Biochemist: The target is a blue (type 1) copper domain-containing protein from Bacillales, possibly just one domain of it: MSNFVFSPATLEISKGDTVTFINRDEIGHTATADDESFDTGILEQDDEQKITFAKTGNFSYYCAPHPGMKGTIVVKDP

The starting nanobody, numbered sequentially along its chain: QVQLAETGGGLVQPGGARTLSCAASESDFSKYIMGWYRQAPGKPRELVAEITTDGRINYGDSLKGRFTISRDNAANTVNLQMNNLAPEDTALYYCNALRKYEYFSVDYWGQGTQVTVSS

Backbone model:
């Protein structure tokens, strides 16, 4: 059983910053927001997708194929 | 959350030189890939130079030899020495900090400092 973890589990950024989600594993992953504000869709091996956070808030997310694989992006004013 | 402050911009004569400096507000500065990018009006942002956590340097096309990047991890700064400046070097110059993790990376940007090379 693979144990996939977003690390750090909580990432603090400023409004307007960009996070690039990257999958280097052979199995597919997503970064899917609980509030539906973003979803990379399936990232296959070596795929990446950039997400720019334009609004402040706490944005929890998970990997859809691996629901125990979770994280939070905290977006603050600069 | 990283804050970056660029200094050293201004008006420069063709053939002149200038040093840009970027100060970072971060205790883990040595873990960031630091870089300089530039954007001229109507053009996409482009890499000028980056320096990795272990000191390896990558320059944008045709800039090697004129521009030199360096970092001082004790002072939390990264500098860009620009020599033999020409009007085509006129742009807003941005400091960038990149942190890589297993499943994502984060780019942090400064506000930019304008360099103008007058003809």
């Amino acid at each position: 059983m693979s144990n996939f973890v977003f690390s750090p589990a909580t990432l603090e950024i400023s409004k307007g910053d960009t996070v690039t989600f990257i999958n280097r594993d052979e199995i597919g992953h997503t970064a899917t927001a609980d509030d539906e504000s973003f979803d990379t869709g399936i990232l296959e091996q070596d795929d990446e997708q950039k997400i720019t956070f334009a609004k402040t808030g706490n944005f929890s997310y998970y990997c859809a194929p691996h629901p125990g694989m979770k994280g939070t992006i905290v977006v603050k004013d600069p | 959350q990283v804050q970056l402050a660029e200094t050293g911009g201004g008006l420069v004569q063709p053939g002149g030189a200038r040093t840009l400096s970027c100060a970072a507000s971060e205790s883990d500065f040595s873990k960031y890939i630091m870089g300089w990018y530039r954007q001229a009006p109507g053009k996409p942002r482009e890499l000028v130079a980056e320096i990795t956590t272990d000191g390896r340097i990558n320059y944008g096309d045709s800039l090697k030899g004129r521009f030199t990047i360096s970092r001082d991890n004790a002072a939390n700064t990264v500098n860009l020495q620009m020599n033999n400046l020409a009007p085509e070097d006129t742009a807003l110059y941005y400091c960038n900090a990149l942190r890589k993790y297993e499943y994502f990376s984060v780019d942090y940007w400064g506000q930019g400092t304008q360099v103008t090379v007058s003809s």

Structural biologist: The structures here are computed rather than measured, so every effect on binding is a prediction too.

Biochemist: The first mutant changes the binder's CDR3, with Y to H at position 103 and S to Y at position 105. Y103 lies against the target's V5, F6, D25, H29 and M69, and hydrogen bonds to D25 and, backbone to backbone, to I22. S105 makes a backbone hydrogen bond with the target's T20. Is predicted binding impaired?

Structural biologist: Yes, severely. The mutant has no reliable docked arrangement. Histidine may fill the tyrosine's site poorly, but either mutation could be responsible.

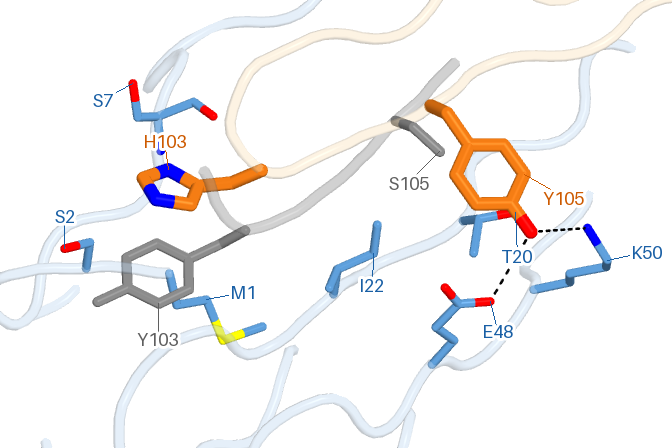
Y to H at 103 and S to Y at 105 near the target's S7, T20 and I22, with old side chains gray, new ones orange and target residues blue. Only one of the repeated predictions is pictured each time, with dashes for its possible hydrogen bonds; the text counts only contacts that most of the models share.

Biochemist: Take Y to E at position 103 alone, replacing the ring beside the target's V5, F6 and D25. What does that do to predicted affinity?

Structural biologist: It lowers it sharply, and no trustworthy complex emerges. Glutamate gives up the aromatic surface and would bring a negative charge close to D25, both plausible penalties.

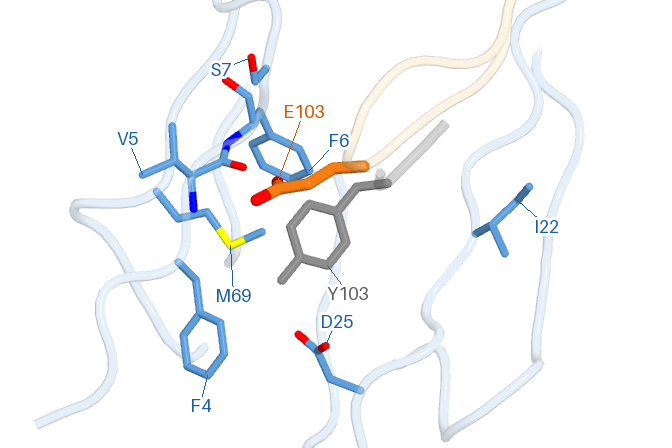
Y to E at 103, overlaid on the incumbent's pose, with the target's V5, F6, D25 and M69.

Biochemist: Now Y to N at position 103, with Y to F at position 108, where the binder only grazes the target's L11, E12, I13 and D17. State how the pair alters the modelled interaction.

Structural biologist: It is greatly diminished, with no dependable binding mode. Asparagine is probably too short and polar to replace tyrosine, and the mutation at 108 can't be judged separately.

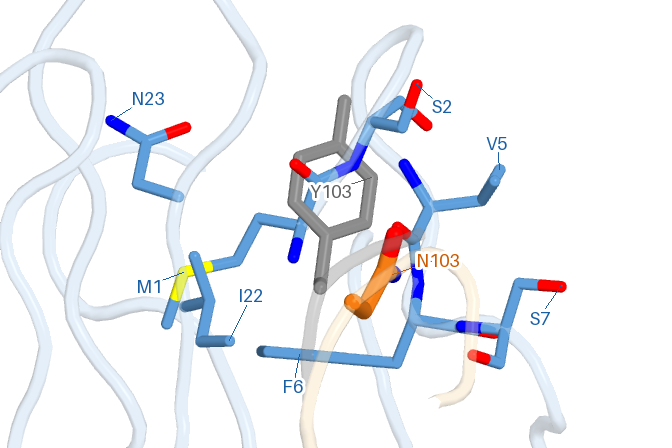
Y to N at 103, with the target's V5, F6 and I22.

Biochemist: Next is D to T at position 107 of CDR3, whose backbone hydrogen bonds to that of the target's T18. Is binding predicted to suffer?

Structural biologist: Not at all; it's enhanced, and this mutant becomes the incumbent. The T18 bond stays, while the binder's Y108 settles against the target's I13 and its W109 gains a backbone hydrogen bond to D17. Threonine favors an extended backbone and removes a negative charge near the acidic D17, and either might help this stretch lie along the target's strand.

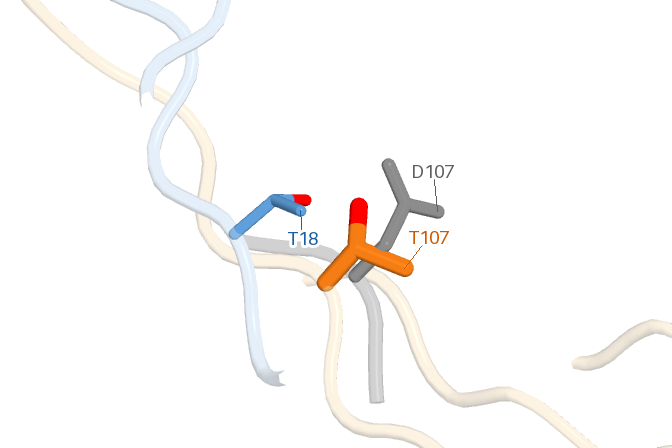
D to T at 107, with the target's T18.

Biochemist: Keeping T107, try F to L at position 104 and S to L at position 105. F104 nestles among the target's F6, S7, P8, V19 and F21, and S105 pairs with T20. What happens to computed affinity?

Structural biologist: It falls steeply. L104 reaches only V19 and F21, and the binder's Y103 loses touch with the target's H29. L105 keeps the backbone bond and leans on T20 and I22, and the binder's Y101 picks up S7. Leucine probably underfills the site at 104, though the mutations aren't separated.

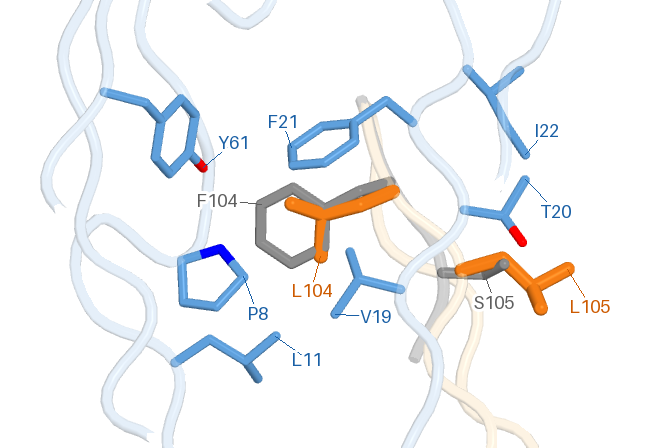
F to L at 104 and S to L at 105, with the target's P8, V19, T20, F21 and I22.

Biochemist: Consider S to M at position 105, opposite the target's T20, and Y to H at position 108, which now rests on the target's I13 and D17. How is the predicted interaction altered?

Structural biologist: It is much weaker. M105 adds contact with T20 and I22, and H108 hydrogen bonds to D17 but leaves I13. The binder's Y101 and V106 gain L11 and I13 respectively, yet its Q1 and W109 lose their hydrogen bonds to S14 and D17. That end of the interface may be loosened, through either mutation.

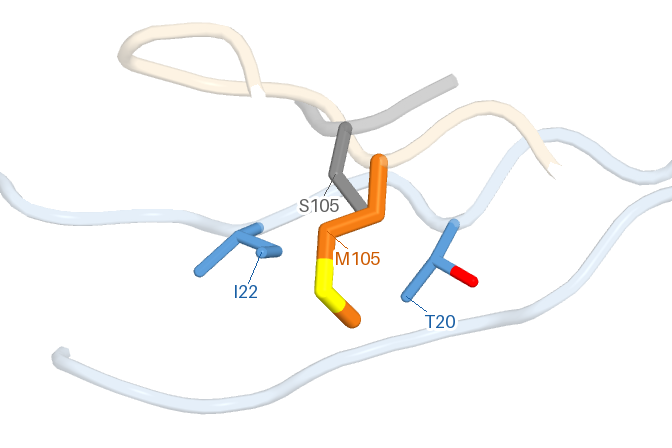
S to M at 105, with the target's T20 and I22.

Biochemist: Does Y to R at position 103, where tyrosine hydrogen bonds to the target's D25, impair modelled binding?

Structural biologist: Yes, heavily, and the binder can't be placed with confidence. Arginine could in principle pair with D25, but a flexible, charged chain seems a poor substitute for a ring against V5, F6 and M69.

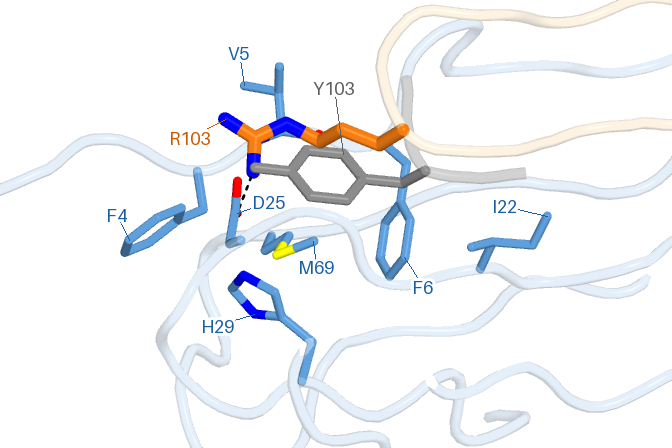
Y to R at 103, with the target's V5, F6, D25, H29 and M69.

Biochemist: What do S to N at position 105 and T to F at position 107 do to expected affinity? The old residues bond through their backbones to the target's T20 and T18.

Structural biologist: They lower it greatly. Both bonds survive, so the contacts don't explain the drop. Asparagine is less inclined to form strands, and phenylalanine is much bulkier than threonine, but those are guesses.

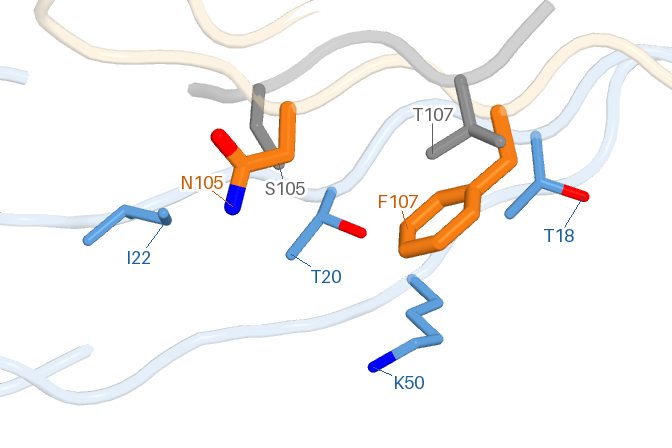
S to N at 105 and T to F at 107, with the target's T18, T20 and I22.

Biochemist: Here is Y to K at position 101, which sits against the target's P8, with Y to G at position 103, beside V5 and F6. State the effect on the computed interaction.

Structural biologist: It is drastically diminished, leaving no credible pose. Glycine removes the side chain and makes the loop more flexible, which could be enough. The lysine's share is unknown.

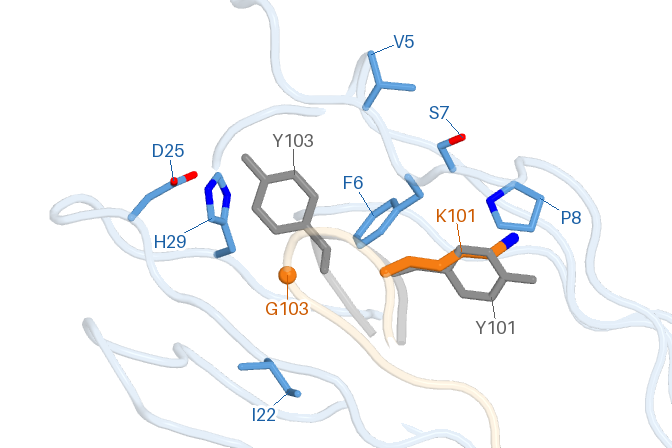
Y to K at 101 and Y to G at 103, overlaid on the incumbent's pose, with the target's V5, F6, P8 and D25.

Biochemist: Y to F at position 103 keeps the ring and removes only the hydroxyl, from a residue that hydrogen bonds to the target's D25. Is predicted binding impaired?

Structural biologist: Yes, badly. Even this small mutation leaves the docking uncertain. I infer that the hydroxyl matters, probably by fastening the ring to D25.

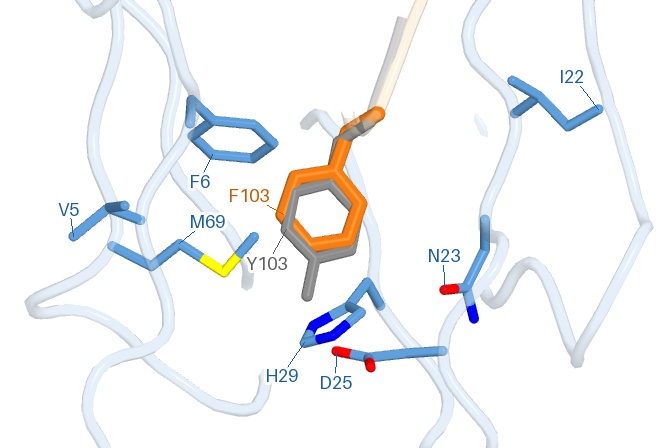
Y to F at 103, with the target's V5, F6, D25, H29 and M69.

Biochemist: What about S to K at position 105 alone, where serine offers only its backbone bond to the target's T20? What does that do to modelled affinity?

Structural biologist: Nothing meaningful; it holds steady, and the incumbent stays. Lysine keeps the bond, lies across the target's T20 and I22, and forms a salt bridge with E48. Exposed salt bridges often gain little over contact with water, which may apply here.

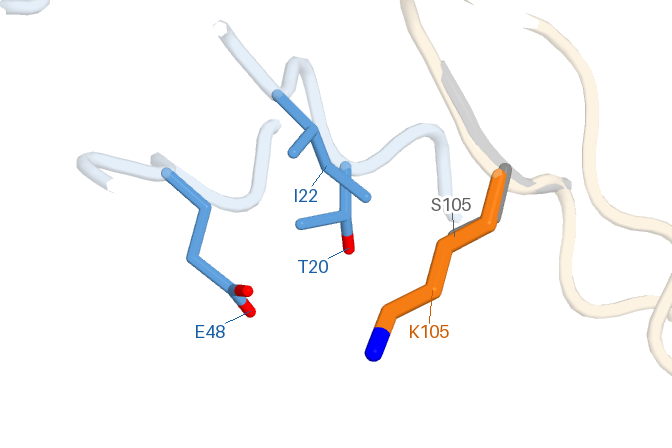
S to K at 105, with the target's T20, I22 and E48.

Biochemist: Take Y to K at position 103 and S to T at position 105, the residues paired with the target's I22 and T20 backbones. How does the predicted interaction change?

Structural biologist: It is far weaker, with no convincing complex. Lysine lacks both the ring and the hydroxyl, so it is the likelier cause, although threonine isn't tested alone.

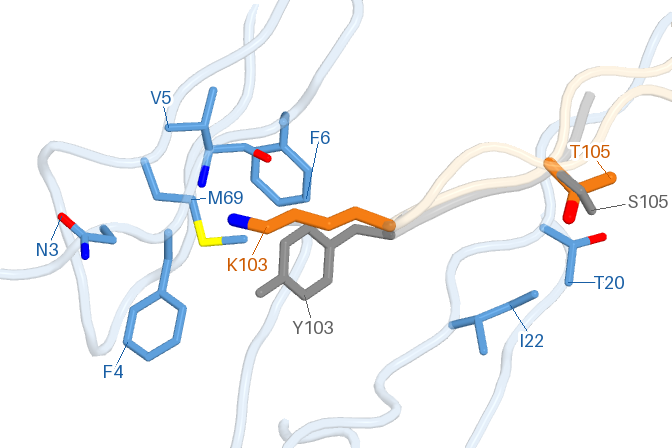
Y to K at 103 and S to T at 105, overlaid on the incumbent's pose, with the target's V5, F6, T20 and M69.

Biochemist: Now L to I at position 98, a CDR3 residue with no consistent target contact, together with S to K at position 105, opposite the target's T20. Is binding expected to be impaired?

Structural biologist: No, it's enhanced, and both mutations join T107 in the new incumbent. K105 keeps its backbone bond and covers T20 and I22, without the E48 salt bridge. I98 still makes no lasting contact, and the binder's F104 loses the target's S7. These contacts don't explain the gain. Since lysine alone is neutral, isoleucine may help shape the loop, by itself or in concert with lysine.

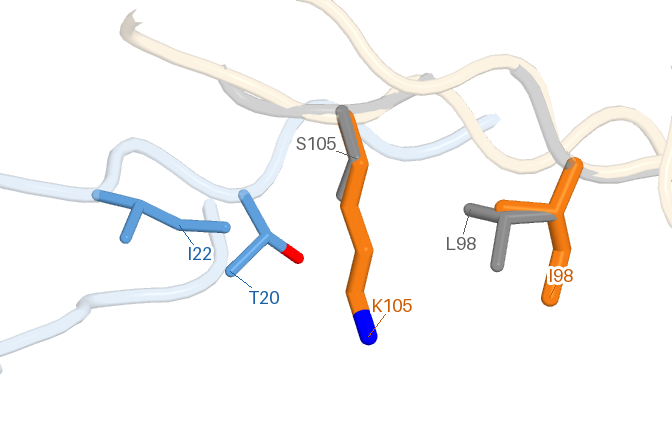
L to I at 98 and S to K at 105, with the target's T20 and I22.

Biochemist: On that incumbent, what does Y to V at position 103 do to predicted affinity? The tyrosine still stretches from the target's V5 and F6 to D25, H29 and M69.

Structural biologist: It lowers it a long way, and no reliable pose is found. Valine is hydrophobic and suits strands, but presumably can't span the site, and its side chain can't hydrogen bond to D25.

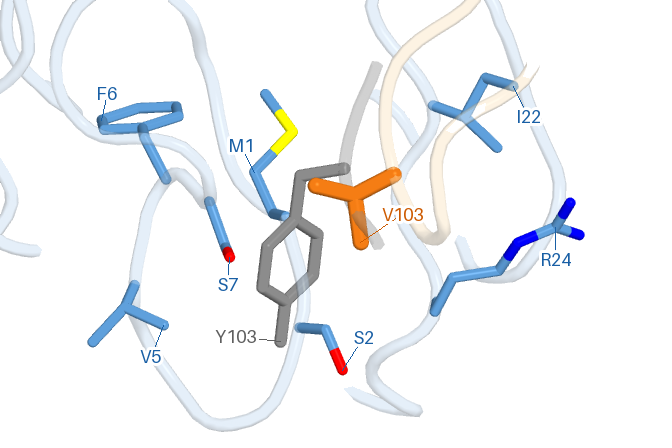
Y to V at 103, with the target's V5, F6 and I22.

Biochemist: Next come K to L at position 31 in CDR1 and K to S at position 100 in CDR3. Neither lysine regularly touches the target. State how they alter the modelled interaction.

Structural biologist: They leave it essentially unaltered, so neither is kept. The replacements make no steady contact either, which suggests these side chains lie outside the interface.

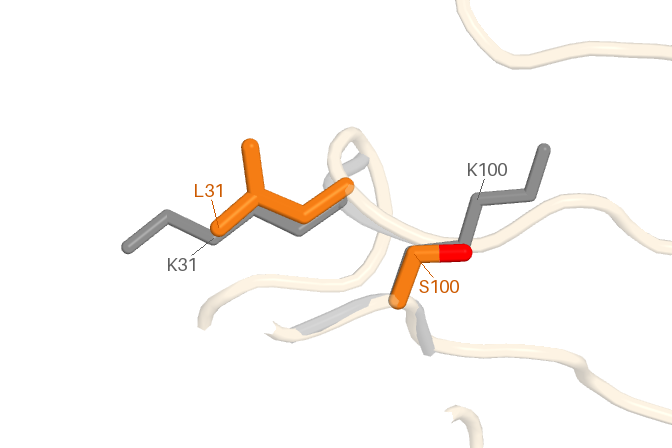
K to L at 31 and K to S at 100, with no target residue near enough to draw.

Biochemist: Try Y to F at position 101, against the target's P8, and F to W at position 104, among its F6, P8, L11, V19 and F21. Is computed binding impaired?

Structural biologist: Yes, strongly, and the binder's placement becomes uncertain. Tryptophan may be too large for the site that phenylalanine fills, but I can't exclude the lost hydroxyl at 101.

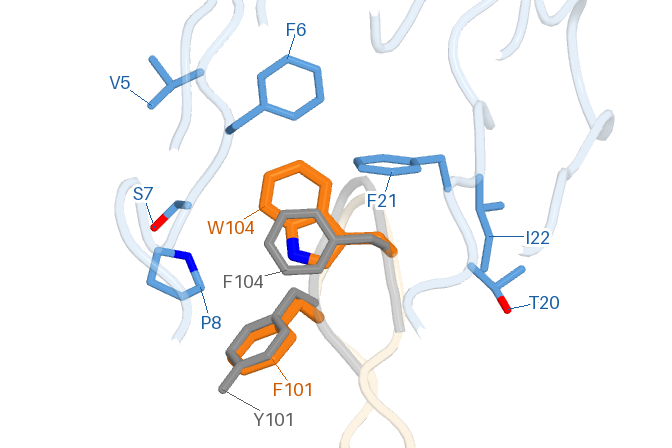
Y to F at 101 and F to W at 104, overlaid on the incumbent's pose, with the target's F6, P8 and F21.

Biochemist: What does K to I at position 105 do to expected affinity? Lysine has the backbone bond to the target's T20 and side-chain contact with T20 and I22.

Structural biologist: Very little, and the incumbent keeps its lysine. Isoleucine retains the bond but loses the side-chain contacts, so the backbone pairing seems the more important part here.

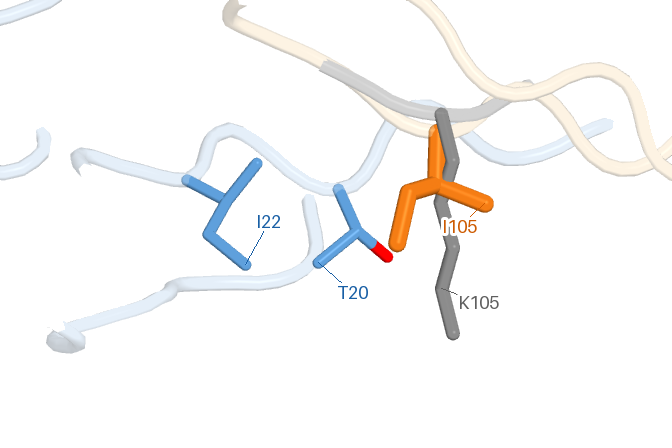
K to I at 105, with the target's T20 and I22.

Biochemist: Consider Y to F at position 103 with T to Q at position 107. Tyrosine hydrogen bonds to the target's D25 and touches H29, while threonine pairs with T18. State the effect on the predicted interaction.

Structural biologist: It is greatly diminished. F103 keeps the I22 backbone bond and still touches V5, F6, D25 and M69, but loses H29 and the hydrogen bond to D25. Q107 keeps its T18 bond, and the binder's K105 slips off I22. Glutamine may contribute, but the result fits the earlier loss from removing the hydroxyl alone.

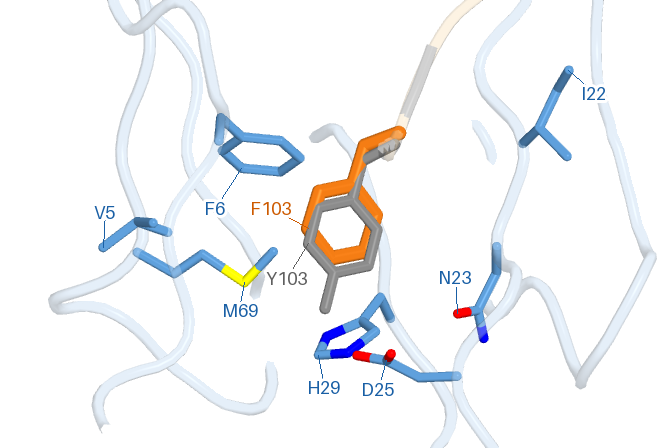
Y to F at 103, with the target's V5, F6, D25, H29 and M69.

Biochemist: Which design is best overall?

Structural biologist: The one with L to I at position 98, S to K at position 105 and D to T at position 107. It is predicted to bind far better than the start, with a confidently modelled interface: QVQLAETGGGLVQPGGARTLSCAASESDFSKYIMGWYRQAPGKPRELVAEITTDGRINYGDSLKGRFTISRDNAANTVNLQMNNLAPEDTALYYCNAIRKYEYFKVTYWGQGTQVTVSS

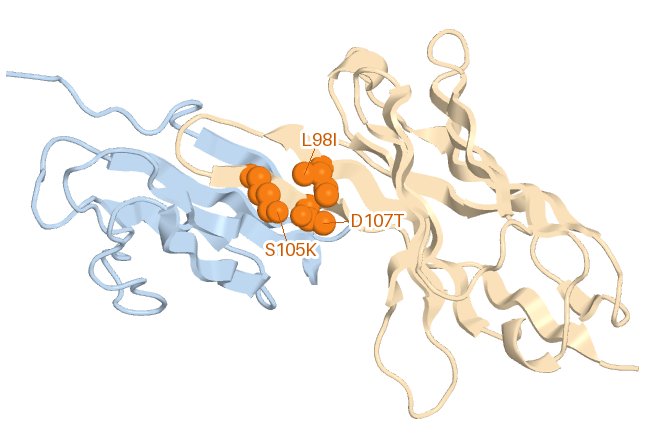
The final complex, with the target pale blue, the binder pale orange and side chains that differ from the start as orange spheres.

Biochemist: So what does this target want from a binder?

Structural biologist: The predictions favor an extended CDR3 running along a target strand, with binder positions 103, 105 and 107 paired backbone to backbone with I22, T20 and T18. They favor tyrosine at 103, offering a ring to the target's V5, F6, H29 and M69 and a hydroxyl to D25. They also favor phenylalanine at 104, against the target's F6, P8, L11, V19 and F21, although its alternatives appear only in double mutants.

Threonine is preferred to aspartate at 107. Position 105 accepts serine, lysine or isoleucine, with the modelled gain coming when lysine accompanies I98. Around this core, the best design sets Y101 against the target's P8, V106 against L11 and Y108 against I13 and D17, while Q1 and W109 hydrogen bond to S14 and D17.

The predictions argue against replacing Y103, even with phenylalanine, against resizing F104, and against assuming that extra contacts at 105 mean tighter binding.